Mutations in a minibinder designed against an IrrE N-terminal-like domain-containing protein

The target is an IrrE N-terminal-like domain-containing protein from Lactococcus.

Target sequence: MGDNGLDIDEYLIENNIPIIWAPVDYFERGSYIPICDEFPNGAIIVRLGMSSHETRYTKIHETTHISEGAQILELNFSSKHSKNEFIANSAIIREEVPRFIEENENCLEYATAARLCERLSLDYDTYYDIAKEEIEDYVGKNYGVYPHFRLWGW

Starting binder sequence: DDDEGETGAEYLRRLRAKRIKNKIKQALKLTIKSLEQGDYEAAKIYANIAFGMSLTAPGVDKAIPYIRKARDAAKNNDFPSAYSYAKQALEVL

Predicted structure:
């Protein structure tokens, strides 16, 4: 009951966010239902059978998704603008990946997240993870083998 | 694969829609599995999860009536109907 820390159960009660306790064979630790007509404050889904620490973390994690969704409607312009810019640039990365890979198909080791970010004039530290994920996803789907990129992070 | 009209933002929405649709399918499959095993309380929970996820998911409108009927049937202990409706929802997803 620390006044300086998040009491997640108190937050859920105060905000009328129901918890749906999923049986142990649920396919993930937690999920959420966004705010909608049948769930006016959303809902979190938390799998049974986890430790109390893991359960607490899962509650916080899924509640954060609901809060972020609700906050999008109320975010100030500069914060909303920064999130929209990240989403838009991530989409640009996805659109460019096929051409980037095909131009380097004879030497996929050069098709790195760093070079993709440089090509698109995107900040490497901000976009590295999404660029890497999109490259790996495209290569896996279209070349039938997930290549060893010694360029991981390079 | 409509290259003419798909922006990066449209691609991200399509990817998220596919991921949500897959979660709805998984919840419906757990509903069916629970019913086959006689775990009726689990079936009620999973049908409710599938329903809740379907309400904000793009591209699943044809399935929503069946998902709703599966949830309602399970809630009312009409498990043969819940099974049938969950199967029908999967057919149109």
């Amino acid at each position: 009951m620390g006044d300086n820390g998040l009491d997640i159960d108190e937050y859920l009660i105060e905000n009328n966010i129901p918890i749906i306790w999923a049986p142990v064979d649920y396919f993930e630790r937690g999920s959420y239902i966004p705010i909608c007509d049948e769930f006016p404050n959303g809902a979190i889904i938390v799998r049974l059978g986890m430790s109390s620490h893991e359960t607490r973390y899962t509650k916080i994690h899924e509640t954060t998704h609901i809060s972020e969704g609700a906050q999008i409607l109320e975010l100030n312009f500069s914060s909303k603008h920064s999130k929209n810019e990240f989403i838009a640039n991530s989409a640009i990365i996805r659109e460019e990946v096929p051409r980037f890979i095909e131009e380097n198909e004879n030497c996929l080791e050069y098709a790195t997240a760093a070079r993709l970010c440089e090509r698109l004039s995107l900040d490497y530290d901000t976009y590295y993870d999404i660029a890497k994920e999109e490259i790996e996803d495209y290569v896996g789907k279209n070349y039938g083998v997930y290549p060893h990129f010694r360029l991981w992070g390079w | 694969d409509d290259d003419e009209g798909e922006t990066g933002a449209e691609y991200l929405r399509r990817l998220r829609a596919k991921r949500i649709k897959n979660k709805i399918k998984q919840a419906l499959k757990l509903t069916i599995k629970s019913l086959e095993q006689g775990d009726y309380e689990a079936a009620k929970i999973y049908a409710n999860i599938a329903f809740g996820m379907s309400l904000t998911a793009p591209g699943v409108d044809k399935a929503i009536p069946y998902i709703r009927k599966a949830r309602d049937a399970a809630k009312n202990n009409d498990f043969p109907s819940a099974y049938s409706y969950a199967k029908q929802a999967l057919e149109v997803l």

All structures and effects described here are computational predictions, and none has been confirmed by experiment.

Mutant 1. The binder's tyrosine 11 is changed to glutamine and alanine 27 to tyrosine, both in helix 1. Tyr11 packs against the target's Arg94, and Ala27 grazes the target's Phe27. The predicted consequence is greatly weakened binding, and the starting design is kept. The mutant has no reliable placement on the target. A tyrosine may be too bulky beside Phe27, but the loss of the Arg94 contact could also contribute.

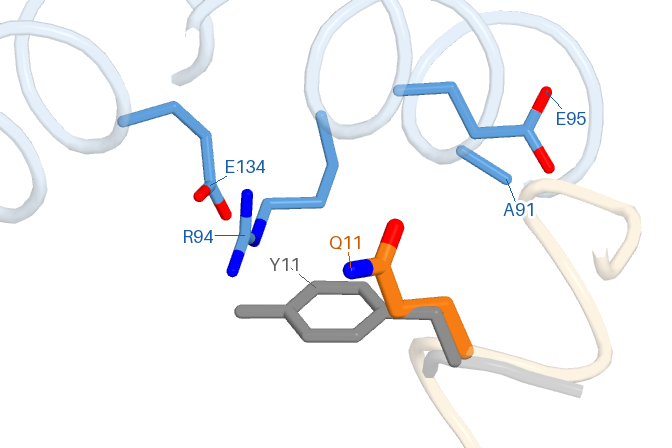
Tyrosine 11 to glutamine, overlaid on the earlier pose near target Arg94 and Glu95, with the old side chain gray, the new one orange and target residues blue. These views use one predicted model apiece and draw its polar contacts as dashes; some don't hold up in repeat predictions, and the text doesn't count them.

Mutant 2. Leucine 12 in helix 1 is changed to glutamine and isoleucine 45 in helix 2 to valine. Leu12 has no persistent contact with the target, while the binder's Ile45 rests on target Pro23. Predicted binding after these mutations is stronger, and both are carried forward. Gln12 also makes no lasting contact, Val45 still meets Pro23, and the binder shifts its position. The shorter side chain may let helix 2 settle more comfortably, although the contacts do not show which mutation helps.

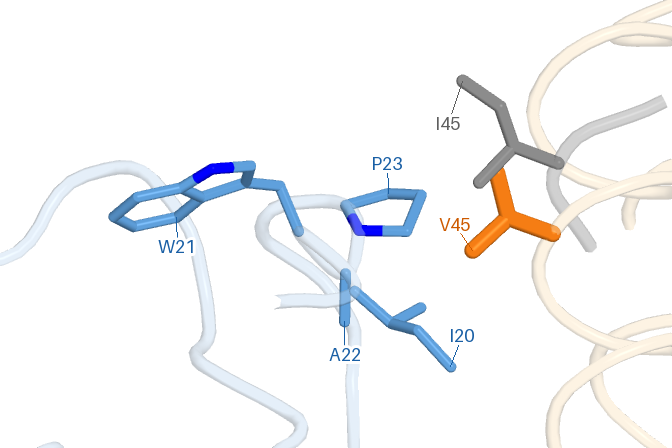
Isoleucine 45 to valine, with target Ile20, Trp21, Ala22 and Pro23.

Mutant 3. Lysine 23 is changed to alanine and asparagine 48 to aspartate. Lys23 lies against target Phe27 and Glu28 and forms a salt bridge with the latter, whereas Asn48 only brushes target Ile20 and Phe39. Compared with the best design so far, the mutant is predicted to bind far more weakly, and it is set aside. No dependable pose emerges. Alanine cannot form the salt bridge, and aspartate brings a negative charge next to hydrophobic residues, so either could be responsible.

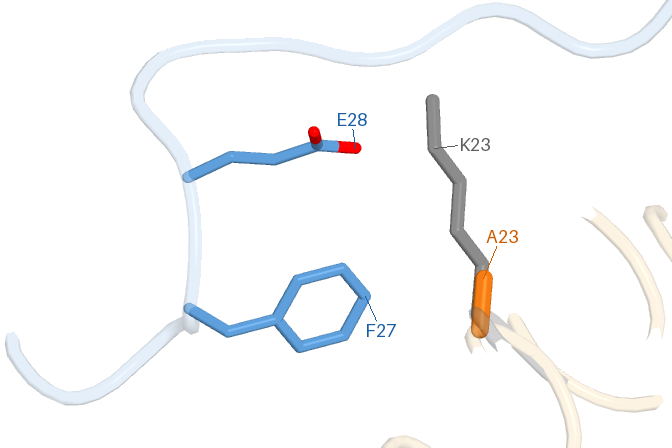
Lysine 23 to alanine, overlaid on the earlier pose, with target Phe27 and Glu28.

Mutant 4. Phenylalanine 51 and leucine 55, both in helix 2, are each changed to tyrosine. Phe51 contacts target Glu38, and Leu55 contacts target Cys36 and Glu38. Of the two designs, the better predicted binder is the best design so far, by a wide margin. The mutant sits differently on the target, and Tyr51 has no stable contact, although Tyr55 retains both partners of the leucine. The added hydroxyl at 51 or the larger ring at 55 may fit poorly against this target loop.

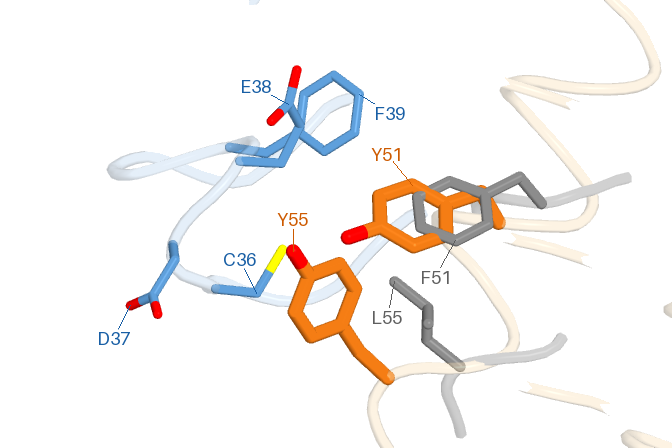
Leucine 55 to tyrosine and phenylalanine 51 to tyrosine, with target Cys36, Asp37, Glu38 and Phe39.

Mutant 5. Alanine 27 is changed to leucine and leucine 30 to valine. Ala27 makes only marginal contact with target Phe27, while Leu30 packs against target Tyr26 and Phe27. In the model, these mutations sharply lower affinity, and neither is kept. Leu27 now reaches both aromatic residues, but Val30 loses its hold on them. In helix 2, Tyr46 loses its hydrogen bond to the backbone of target Tyr26, and Ile49 loses contact with the same residue. Moving bulk from position 30 to 27 thus appears to disturb how both helices meet this loop.

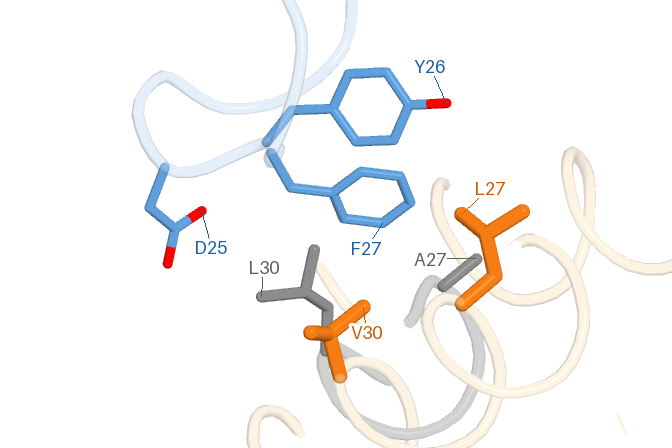
Alanine 27 to leucine and leucine 30 to valine, with target Asp25, Tyr26 and Phe27.

Mutant 6. Tyrosine 46 is changed to histidine and isoleucine 49 to tryptophan. Tyr46 lies against target Pro23, Asp25 and Tyr26, with hydrogen bonds to Asp25 and the Tyr26 backbone. Ile49 sits among target Ile20, Tyr26 and Ile45. The computed consequence is much weaker binding, so the best design so far stands. The model cannot place the mutant with confidence. Tryptophan is plausibly too large for the hydrophobic site that holds isoleucine, and histidine may not reproduce both hydrogen bonds.

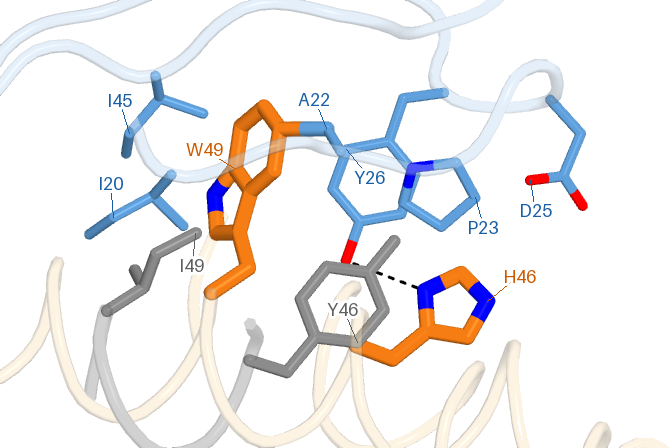
Isoleucine 49 to tryptophan and tyrosine 46 to histidine, with target Ile20, Pro23, Asp25, Tyr26 and Ile45.

Mutant 7. Lysine 23 is changed to arginine and glycine 52 to lysine. Lys23 provides the salt bridge to target Glu28 and contacts target Phe27, while Gly52 in helix 2 just reaches target Ile33 and Phe39. Binding after these mutations is predicted to be far weaker, and they are discarded. The mutant's placement is uncertain. Since arginine preserves the positive charge, the likelier cause is Lys52, which introduces a long, charged side chain where the helix passes close to hydrophobic target residues.

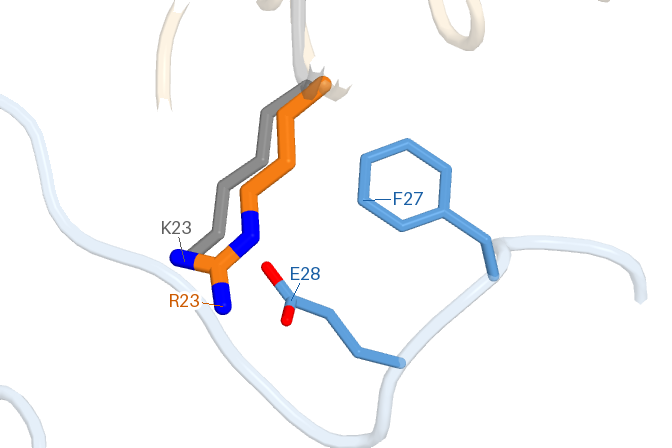
Lysine 23 to arginine, overlaid on the earlier pose, with target Phe27 and Glu28.

Mutant 8. Asparagine 48 is changed to leucine and leucine 55 to glutamine. Asn48 makes glancing contact with target Ile20 and Phe39, and Leu55 rests on target Cys36 and Glu38. Against the best design so far, the mutant is expected to bind more tightly, and it takes that design's place. Leu48 packs against Ile20, Gln55 keeps only the Cys36 contact, and the binder's Phe51 gains contact with Phe39. Leucine probably suits this hydrophobic patch better than a polar amide, and glutamine may suit the edge of the acidic loop. Their separate contributions are unknown.

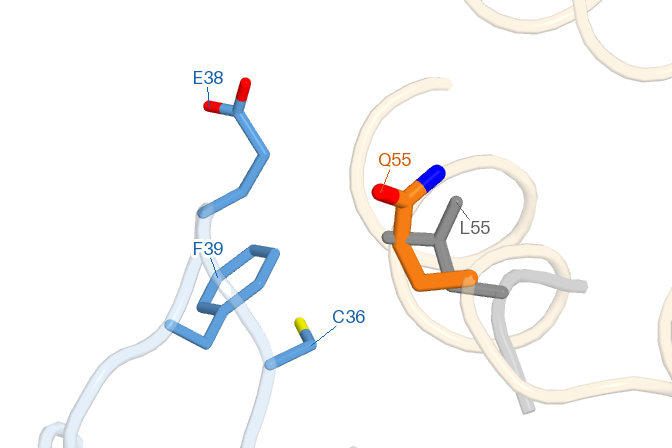
Leucine 55 to glutamine, with target Cys36, Glu38 and Phe39.

Mutant 9. Glutamine 26 in helix 1 is changed to valine and leucine 48 to tryptophan. Gln26 contacts target Phe27, and Leu48 contacts target Ile20. Between this mutant and the best design so far, the prediction strongly favors the latter. Val26 still touches Phe27, Trp48 reaches both Ile20 and Phe39, and the binder's Arg71 gains a salt bridge with target Glu38. However, the binder moves, separating its Leu30 from Phe27 and its Phe51 from Phe39. The large indole may gain its contacts by displacing the binder, though an effect of Val26 cannot be excluded.

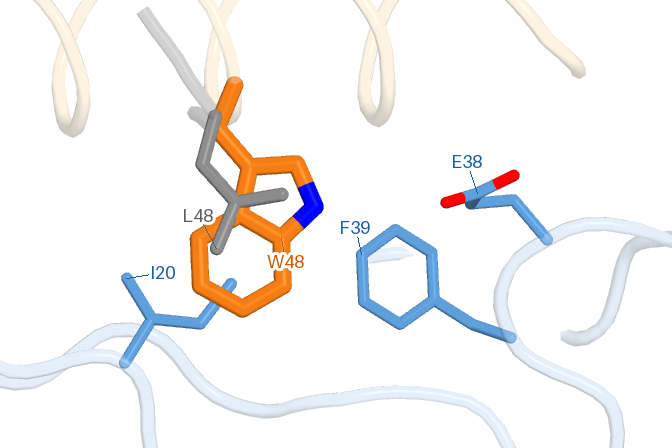
Leucine 48 to tryptophan, with target Ile20, Glu38 and Phe39.

Mutant 10. Lysine 23 is changed to glutamine and glycine 52 to alanine. Lys23 lies on target Phe27 and pairs with target Glu28, and Gly52 skims target Ile33 and Phe39. According to the model, the mutations probably lower affinity, and they are not retained. Gln23 keeps the Phe27 contact but replaces the salt bridge with a hydrogen bond. Ala52 packs against Ile33 and Phe39, and Gln55 gains target Glu38, while Leu30 loses target Tyr26 and Phe51 loses Phe39. The lost charge may be costly, or even a methyl group at 52 may crowd the interface.

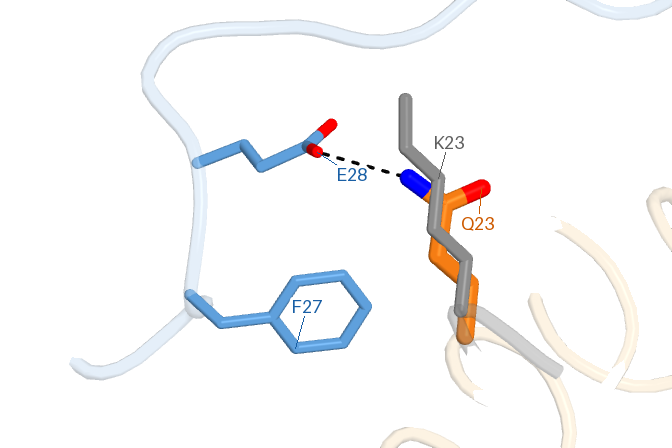
Lysine 23 to glutamine, with target Phe27 and Glu28.

Mutant 11. Tyrosine 46 is changed to histidine and phenylalanine 51 to tyrosine. Tyr46 packs against target Pro23 and Tyr26 and hydrogen-bonds to target Asp25 and the Tyr26 backbone. Phe51 contacts target Glu38 and Phe39. The predicted consequence is weakened binding, leaving the best design so far unchanged. His46 keeps the packing and the Asp25 bond but not the backbone bond, and Tyr51 loses Phe39. These losses appear to outweigh new contacts from Leu30 to Asp25 and from Arg71 to Glu38. Because a pose survives with His46 here, Trp49 is the likelier disruption in mutant 6.

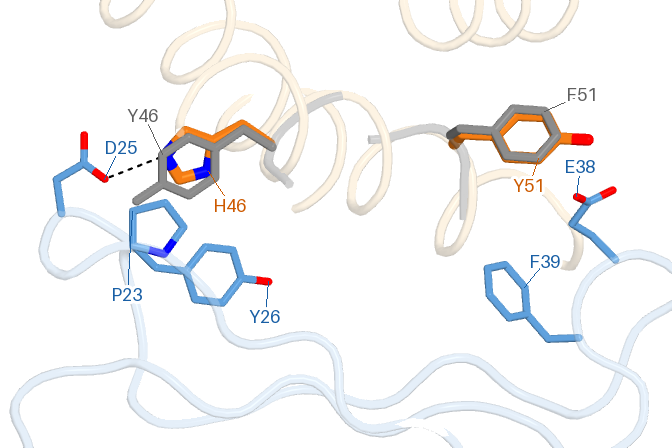
Tyrosine 46 to histidine and phenylalanine 51 to tyrosine, with target Pro23, Asp25, Tyr26, Glu38 and Phe39.

Mutant 12. Leucine 30 is changed to valine and glycine 52 to tyrosine. Leu30 rests on target Tyr26 and Phe27, and Gly52 lightly contacts target Ile33 and Phe39. Modelled binding after these mutations is much weaker, and both are dropped. No convincing complex is obtained. Valine may again be too short to reach the aromatic pair. A tyrosine ring probably has no room at 52, in keeping with the results for the mutants carrying lysine and alanine there.

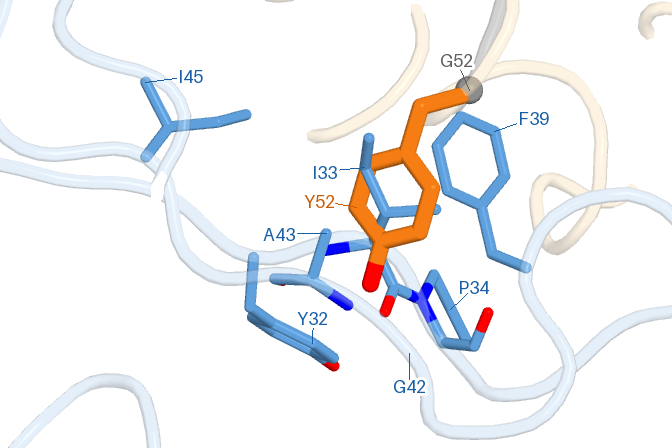
Glycine 52 to tyrosine, overlaid on the earlier pose, with target residues including Ile33, Pro34, Phe39 and Ile45.

Mutant 13. Leucine 30 is changed to isoleucine and isoleucine 49 to phenylalanine. Both original residues contact target Tyr26, with Leu30 also touching target Phe27 and Ile49 touching target Ile20 and Ile45. Relative to the best design so far, the mutant is predicted to bind far more weakly, and it is not adopted. Its pose is unreliable. Both replacements are hydrophobic, which suggests that shape matters. Isoleucine, like valine, branches close to the backbone, and phenylalanine, like tryptophan, may overfill the site at 49.

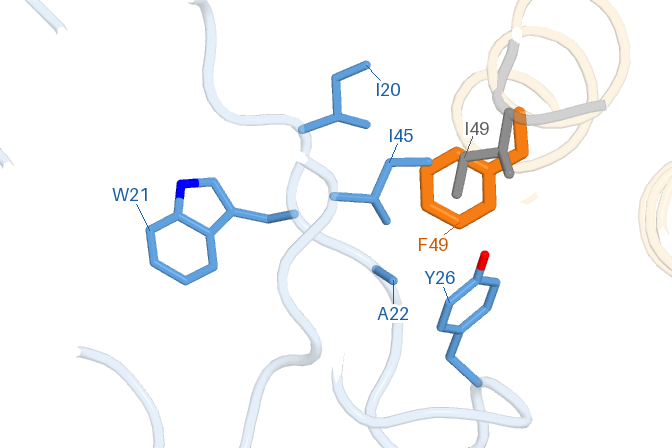
Isoleucine 49 to phenylalanine, with target Ile20, Trp21, Ala22, Tyr26 and Ile45.

Mutant 14. Tyrosine 46 is changed to asparagine and isoleucine 49 to phenylalanine. Tyr46 engages target Pro23, Asp25 and Tyr26 through packing and hydrogen bonds, and Ile49 lies against target Ile20, Tyr26 and Ile45. Of the two designs, the best design so far is by far the better predicted binder. The mutant finds no well-defined position, as with the other mutants bearing an aromatic ring at 49. Asparagine may add to the problem, since it lacks the reach and packing surface of tyrosine.

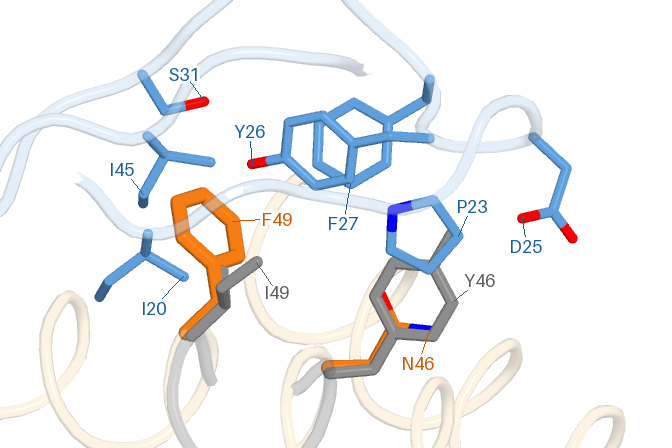
Isoleucine 49 to phenylalanine and tyrosine 46 to asparagine, overlaid on the earlier pose, with target residues including Ile20, Pro23, Asp25, Tyr26 and Ile45.

Mutant 15. Glutamine 26 is changed to serine and alanine 42 in helix 2 to glutamine. Gln26 lies against target Phe27, and Ala42 against target Pro23. The model suggests that these mutations lower affinity, and neither is kept. Ser26 and Gln42 retain the same partners, so the contacts do not explain the decline. Serine may cover less of the ring, or glutamine may fit less well against the proline.

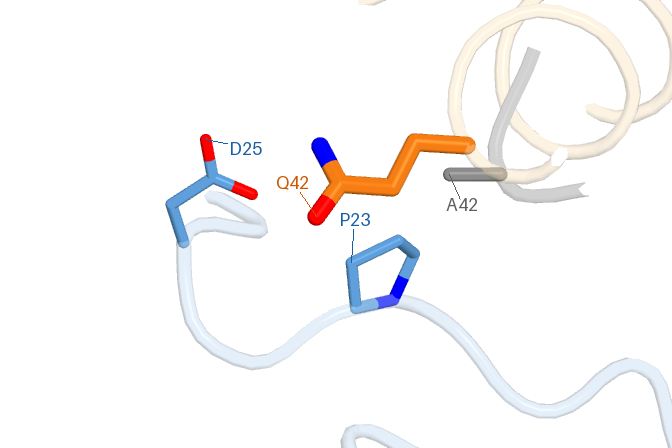
Alanine 42 to glutamine, with target Pro23 and Asp25.

The best design overall is mutant 8, which combines leucine 12 to glutamine, isoleucine 45 to valine, asparagine 48 to leucine and leucine 55 to glutamine. It has a confidently modelled interface and is predicted to bind far better than the starting design.

Final binder sequence: DDDEGETGAEYQRRLRAKRIKNKIKQALKLTIKSLEQGDYEAAKVYALIAFGMSQTAPGVDKAIPYIRKARDAAKNNDFPSAYSYAKQALEVL

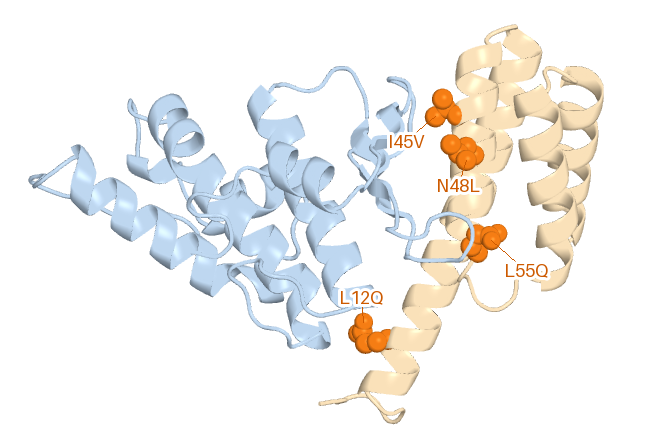
The final complex, with the target pale blue, the binder pale orange and the side chains that differ from the start as orange spheres.

Against this target, the predictions favor a closely fitted, largely hydrophobic face on helix 2. Medium aliphatic side chains suit its center, with Leu48 on target Ile20 and Ile49 among target Ile20, Tyr26 and Ile45. Small Ala42 and Val45 meet target Pro23, and Tyr46 combines ring packing with hydrogen bonds to target Asp25 and the Tyr26 backbone. Further along, Phe51 contacts target Glu38 and Phe39, Gly52 leaves room for close approach, and polar Gln55 and Thr56 meet target Cys36 and Pro34, respectively. On helix 1, the favored residues are Leu30 against target Tyr26 and Phe27, Gln26 against Phe27, a small alanine at 27, and Lys23 paired with target Glu28.

The predictions disfavor binders with aromatic rings at 48 or 49, a negative charge at 48, tyrosine at 51 or 55, added bulk at 27 or 52, valine or isoleucine at 30, or smaller residues at 23 or 46. Because every mutant carries two mutations, these preferences are inferences, best supported where several mutants agree, as at 30, 49 and 52. New contacts are not enough in themselves, since several mutants gain them while losing established ones and are predicted to bind more weakly.